# A nanobody interface on ATP synthase subunit epsilon

The target is subunit epsilon of the F1 portion of ATP synthase. The site is a face of beta strands and their adjoining loops, where hydrophobic side chains lie among charged ones.

Target sequence: MFLEIVTPEKTLYSKEIKYVKVPGSDGQFGVLKDHAPIISTLEKGQIKVVEIDDTEELFDVKGGVIEILKNNIIILLKL

Starting nanobody (VHH) sequence: EVQVVESGGGLVQPGGSLRLSCAASGFSISGSSSFLGWYRQAPGNQHERVAIIASSGAALYPDSVKGRFTISRDNAKNTGYLQMNSLKSEDTAVYYCAAYDLEEEVQQYWGQGTQVTVSS

Here is the predicted structure of the unmutated complex.
Amino acid sequence: MFLEIVTPEKTLYSKEIKYVKVPGSDGQFGVLKDHAPIISTLEKGQIKVVEIDDTEELFDVKGGVIEILKNNIIILLKL
Amino acid sequence: EVQVVESGGGLVQPGGSLRLSCAASGFSISGSSSFLGWYRQAPGNQHERVAIIASSGAALYPDSVKGRFTISRDNAKNTGYLQMNSLKSEDTAVYYCAAYDLEEEVQQYWGQGTQVTVSS
Repeated sequence: MFLEIVTPEKTLYSKEIKYVKVPGSDGQFGVLKDHAPIISTLEKGQIKVVEIDDTEELFDVKGGVIEILKNNIIILLKL
Repeated sequence: EVQVVESGGGLVQPGGSLRLSCAASGFSISGSSSFLGWYRQAPGNQHERVAIIASSGAALYPDSVKGRFTISRDNAKNTGYLQMNSLKSEDTAVYYCAAYDLEEEVQQYWGQGTQVTVSS
């Protein structure tokens, strides 16, 4: 599945991934391939990304929106 | 009243062009933590994002439309646009505009959609 993380100023991340975990409004949740379509708000917290080669990336965020559509994930971050 | 309204859809031949408009009212599309997006849905399919633009002007497109579609905004008119060139039959769908305001509470505003039909 493909993940893009975008701020109002620039794209922070654009890569194929295995897994992303986000600080959802009702607690942290993880996204795997073939996840049902969802649009959800994010709170302040940490985004964890696991890449195809098992590399882990972490992003500290103030909040935003996650959209999951057809194994394409975009995260829109607030500044 | 707060809303976005799409216009500019219609029937076009393959290889043709259309420009969609997204007129916002009751809020500004030009906030410092804003995004504007275009989405489409064909019958029997899930929504697909075809463009998103950040307040900086940075834009993203999926490979299916990259190089053919261009998202833009006119902040003075409080209106977003989607220029669609080299249209194909697979671009036939209802197109939706979505505006995101992330300044404080996350706000999303979706239009009712405009039909685009590419007839071959």

All structures and binding effects here are computed, and would need experiments to confirm them. Residues are numbered sequentially along each chain, not by an antibody scheme. Every replacement is made in the current lead, meaning the best nanobody so far.

## CDR3 and the strand face

Leu102Tyr underperforms the starting design in silico. Leucine rests against target Leu76 and Lys78. Tyrosine also reaches target Gly64, Val65 and Leu77 and hydrogen-bonds to the backbone of Val65 and Leu76. Meanwhile, CDR2 loses contact with target Glu4 and a hydrogen bond to Glu9, so the larger ring may shift the binder.

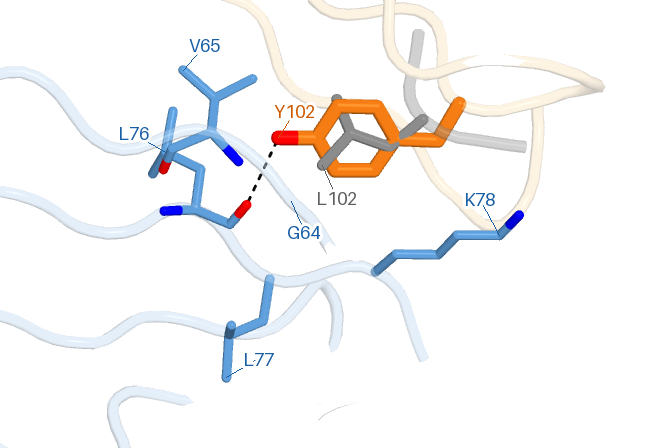
Leu102Tyr by target Val65, Leu76 and Lys78, with the old side chain gray, the new one orange and target residues blue. These views use one predicted model apiece and draw its polar contacts as dashes; the description keeps to bonds found in a majority of the models.

Val106Ile ties with the current lead. The longer side chain stays on target Thr41 and trades Val65 for Gly64, apparently an even exchange. Valine is retained.

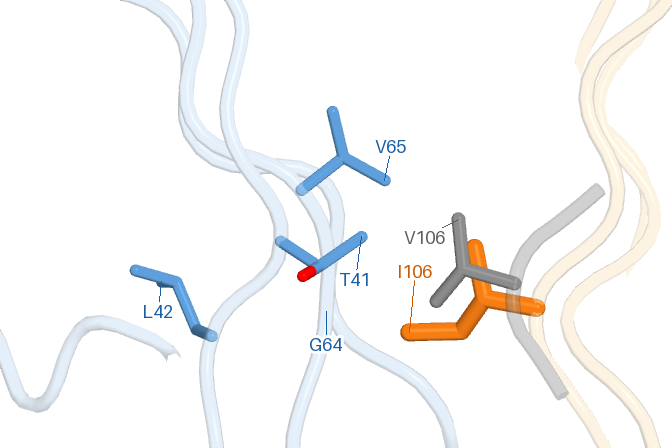
Val106Ile beside target Thr41, Gly64 and Val65.

Gln108Met also makes no appreciable difference. Glutamine only grazes target Ile39, whereas methionine lies against target Val65. This hydrophobic contact brings no predicted benefit, and the replacement is dropped.

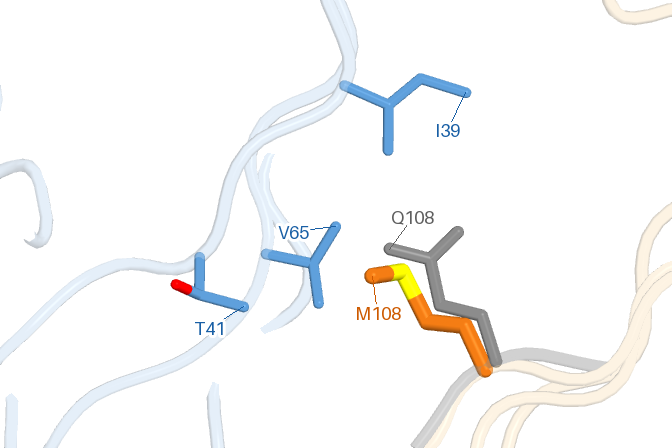
Gln108Met with target Ile39, Thr41 and Val65.

## CDR2 and the target's Pro8 loop

Together, Ala54Leu and Ser56Asn match the current lead. Leucine touches target Val6 and Lys10 instead of Pro8. Asparagine keeps target Glu9 but loses serine's hydrogen bonds to Pro8, which binder Ser55 now engages more closely. Gains and losses may cancel, and neither replacement is kept.

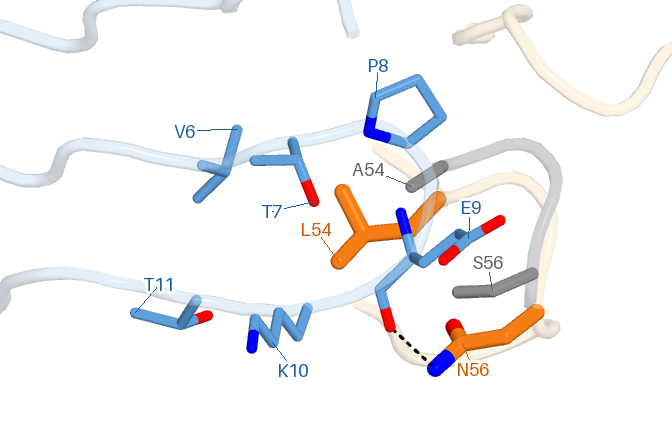
Ala54Leu and Ser56Asn along target Val6 through Thr11.

## CDR3 around target Glu67 and Leu76

Tyr100Leu underperforms heavily in silico. Tyrosine lays its ring on target Val65 and Leu76 and hydrogen-bonds to Glu67. Leucine is hydrophobic but cannot supply that bond. The variant has no reliably predicted binding arrangement, so this explanation rests on the old contacts.

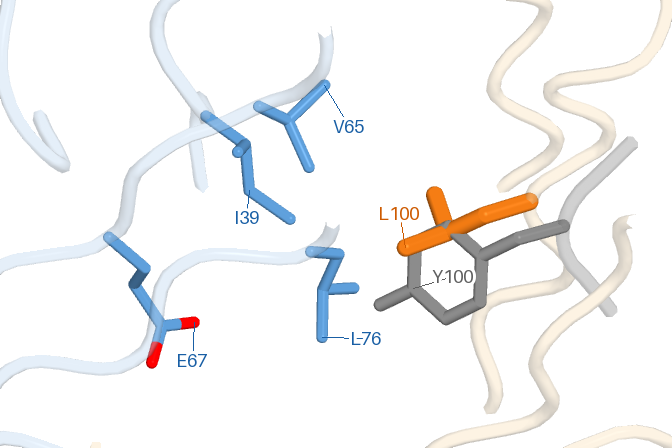
Tyr100Leu among target Ile39, Val65, Glu67 and Leu76.

Tyr100Lys likewise underperforms by a wide margin and cannot be placed with confidence. Lysine could in principle pair with target Glu67, but charge seems a poor substitute for a ring with a polar tip.

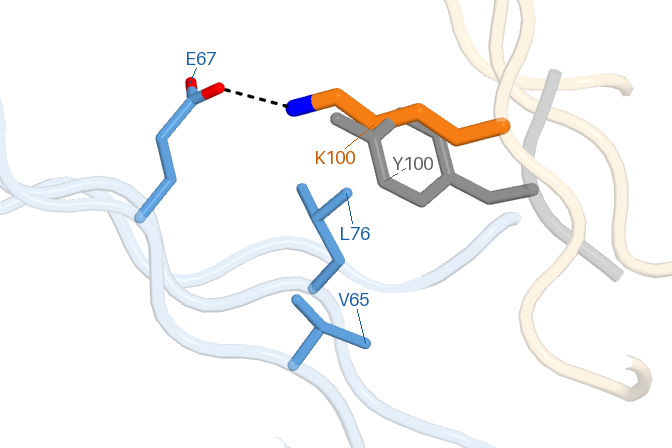
Tyr100Lys near target Val65, Glu67 and Leu76.

With Leu102Asn, the design falls far behind in silico, and its position on the target is uncertain. Asparagine is close to leucine in size, but its polar amide probably suits target Leu76 and the hydrocarbon stem of Lys78 poorly.

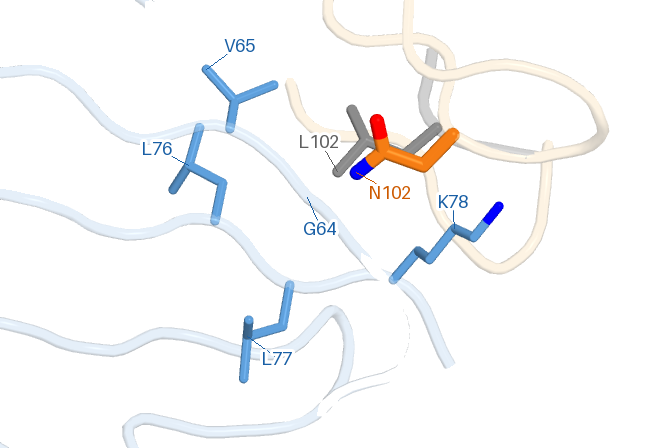
Leu102Asn beside target Leu76, Leu77 and Lys78.

## Around target Val6 and the C-terminal end

The design combining Phe35Tyr and Leu60Phe comes out level. In CDR1, tyrosine preserves the ring's contacts with target Val6, Thr7, Pro8 and Leu76, adding hydrogen bonds to the backbone of Val6 and Leu77. In CDR2, Phe60 keeps target Val6 but leaves Glu4. Binder Ser55 and Ser56 lose hydrogen bonds, perhaps offsetting the additions, and the current lead stands.

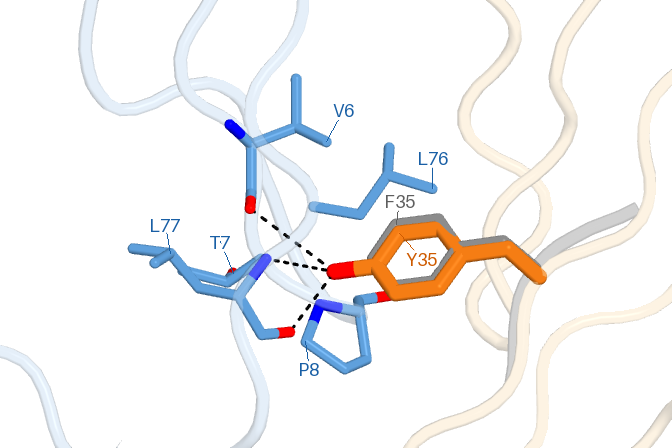
Phe35Tyr with target Val6, Pro8, Leu76 and Leu77.

Leu60Val with Glu104Tyr is similarly neutral and is not kept. Valine still reaches target Glu4 and Val6. Position 104 in CDR3 bonds to target Lys78 through its own backbone, which may explain why a very different side chain is tolerated.

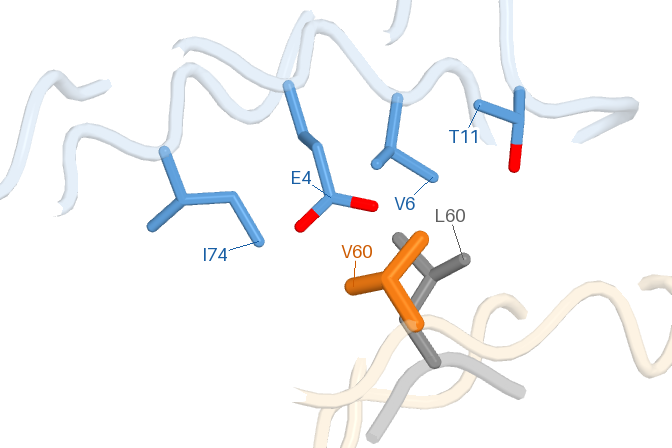
Leu60Val near target Glu4, Val6, Thr11 and Ile74.

Ser33Gln with Glu104Gly outperforms the starting design in silico and becomes the current lead. In CDR1, serine hardly reaches target Pro8 and Leu79, while the longer glutamine lies against both and hydrogen-bonds to the Leu79 backbone. Glycine preserves the backbone bond to target Lys78. The contacts point toward glutamine, but this design does not separate the replacements.

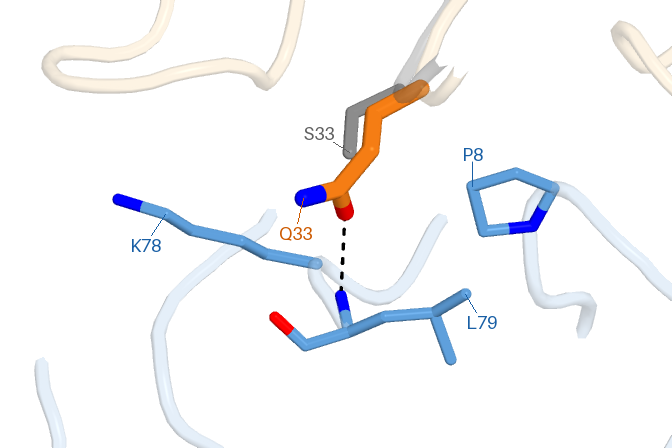
Ser33Gln beside target Pro8, Lys78 and Leu79.

Against this new lead, Gln33Leu underperforms sharply in silico. Leucine retains target Pro8 but loses both the packing and the hydrogen bond at Leu79, and binder Leu102 slips off target Leu76. A polar group able to meet the target backbone seems important here.

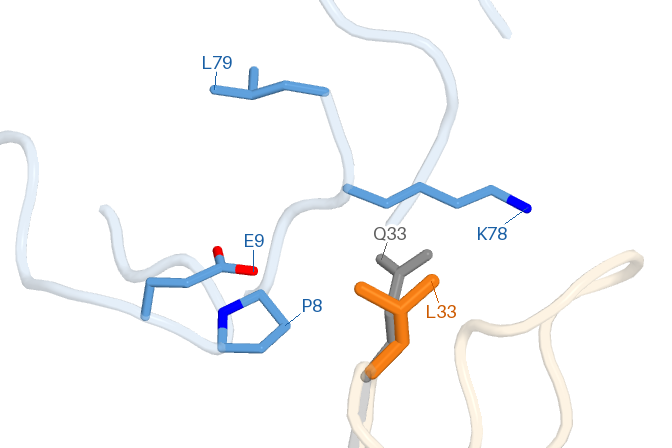
Gln33Leu with target Pro8, Glu9, Lys78 and Leu79.

## CDR2 and CDR3, from target Leu76 to Lys10

Combining Ile52Glu and Leu102Lys gives a design that greatly underperforms in silico, with no trustworthy model of the complex. In the current lead, Ile52 covers target Ile74 and Leu76, and Leu102 covers target Leu76 through Lys78. Burying charges on this largely hydrophobic patch is probably costly, though either replacement could be responsible.

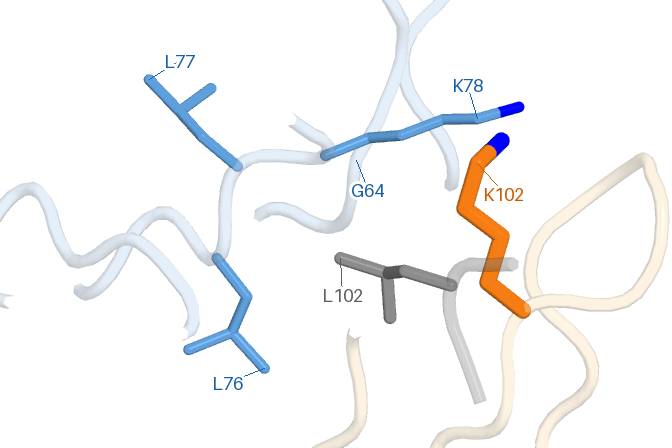
Leu102Lys, overlaid on the earlier design's pose, near target Leu76, Leu77 and Lys78.

Ala54Phe outperforms the current lead in silico and is carried forward. Alanine touches only target Pro8, whereas the ring spans Val6, Pro8 and Lys10. Binder Ser55 gains a backbone hydrogen bond with that proline as Ser56 gives up a bond to it. Broader nonpolar coverage of the loop is the likely benefit.

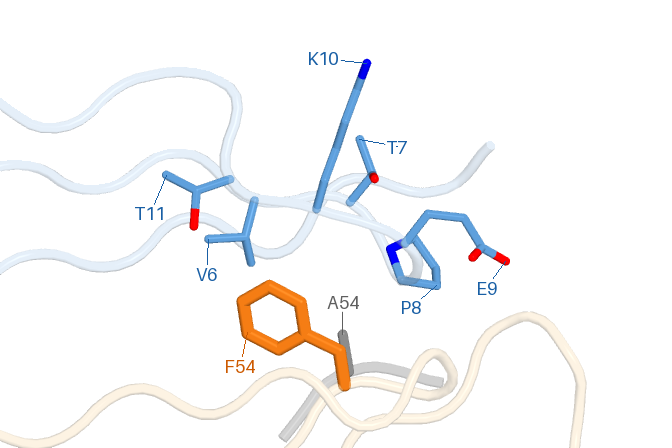
Ala54Phe beside target Val6, Pro8 and Lys10.

Phe54Leu with Gly104Glu performs on a par with the current lead, which stays in place. Leucine holds target Val6 and Lys10, binder Ser55 takes over the packing against Pro8, and glutamate keeps the backbone bond to target Lys78. Hydrophobic bulk may therefore matter more than aromaticity at position 54, although leucine brought no gain earlier alongside Ser56Asn.

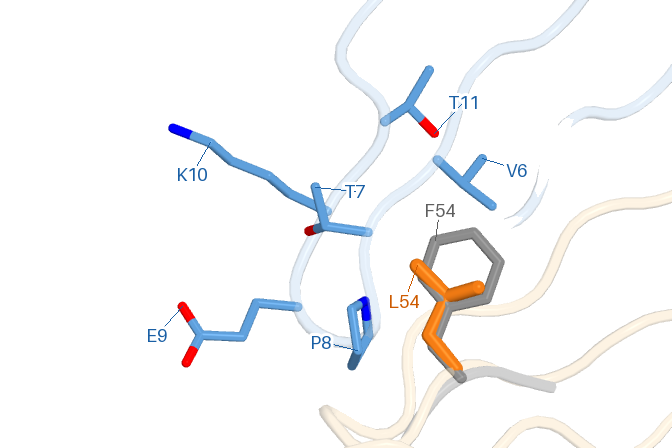
Phe54Leu with target Val6, Pro8 and Lys10.

## The target's C-terminal end and central strands

Shortening the amide with Gln33Asn makes the design underperform in silico. Asparagine still hydrogen-bonds to the backbone of target Leu79, but touches Lys78 in place of Pro8. The setback is milder than with leucine, suggesting that both the bond and glutamine's reach contribute.

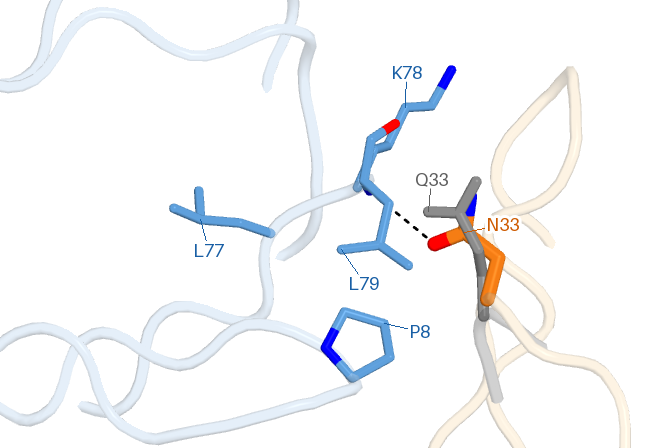
Gln33Asn near target Pro8, Lys78 and Leu79.

Tyr100Thr with Gly104Ser underperforms severely in silico. Threonine keeps target Leu76 but loses Val65 and the hydrogen bond to Glu67, while serine maintains the backbone bond to target Lys78. Given the earlier single replacements at position 100, losing tyrosine is the likelier cause.

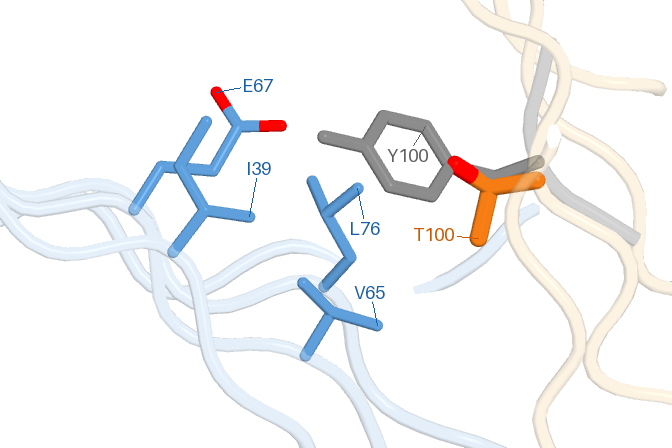
Tyr100Thr among target Ile39, Val65, Glu67 and Leu76.

Ser34Val and Val106Ile together outperform the current lead in silico, and both are kept. Serine only brushes target Pro8, and Val34 makes no lasting target contact. Binder Val106 touches just target Thr41 in this background, while isoleucine adds Gly64 and Lys78. Binder Tyr100 also gains packing against target Ile39 and Glu67. Since Val106Ile alone was neutral earlier, the gain may depend on Val34 or on the intervening replacements.

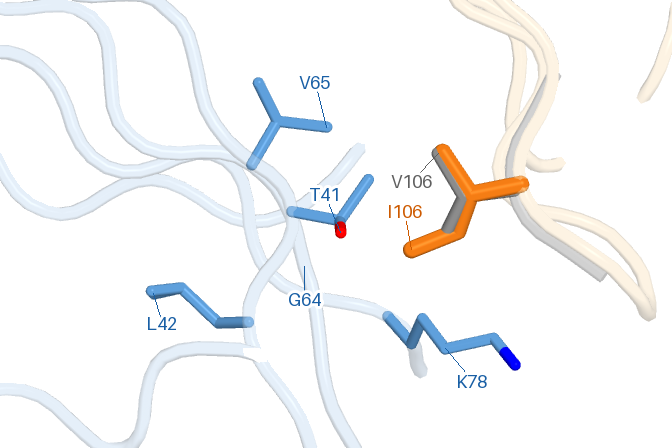
Val106Ile beside target Thr41, Gly64 and Lys78.

Ile52Tyr with Leu102Glu underperforms by a large margin in silico and yields no dependable binding geometry. Both original side chains meet target Leu76. Tyrosine may crowd that patch and glutamate would bring charge to it, but their effects cannot be separated.

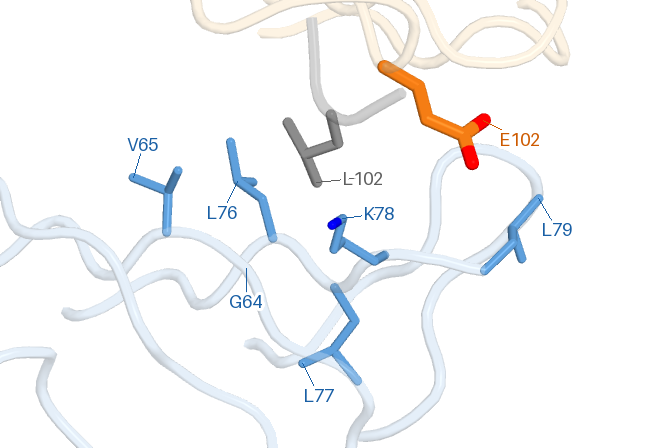
Leu102Glu, overlaid on the earlier design's pose, near target Val65, Leu76 and Lys78.

## The whole interface

The best design carries Ser33Gln, Ser34Val, Ala54Phe, Glu104Gly and Val106Ile. It far outperforms the start in silico, and its interface is predicted with confidence.

Final sequence: EVQVVESGGGLVQPGGSLRLSCAASGFSISGSQVFLGWYRQAPGNQHERVAIIFSSGAALYPDSVKGRFTISRDNAKNTGYLQMNSLKSEDTAVYYCAAYDLEGEIQQYWGQGTQVTVSS

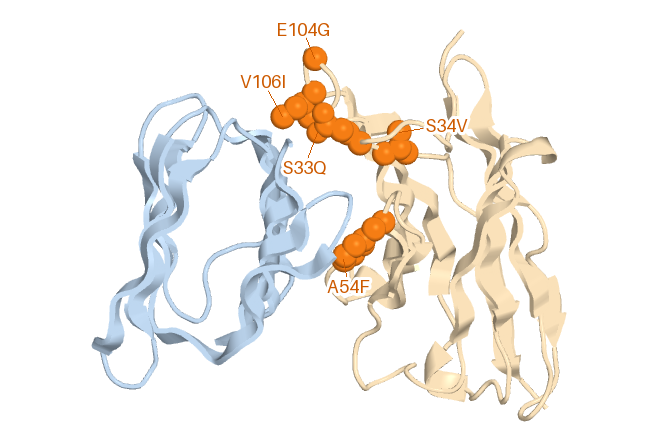
The final complex, with the target pale blue, the binder pale orange and side chains that differ from the start as orange spheres.

The predictions favor a binder that surrounds target Leu76 with hydrophobic side chains, here Phe35, Ile52, Tyr100 and Leu102, while giving target Glu67 polar partners. Binder Tyr100 does both jobs, joined at the glutamate by a hydrogen bond from framework Tyr39 and a salt bridge from framework Arg49.

Around this core, they favor glutamine at binder position 33 to bridge target Pro8 and Leu79, a large hydrophobic residue at 54, and Ile106 in company with Val34. Binder positions 60 and 104 appear tolerant, though they were varied only in pairs with other replacements.

They argue against replacing binder Tyr100, shortening Gln33 or removing its amide, and putting polar, charged or bulkier groups at 102. The same caution may apply at 52, which was never changed alone. Extra contacts do not by themselves improve predicted binding, so a replacement should be judged by what happens across the whole interface.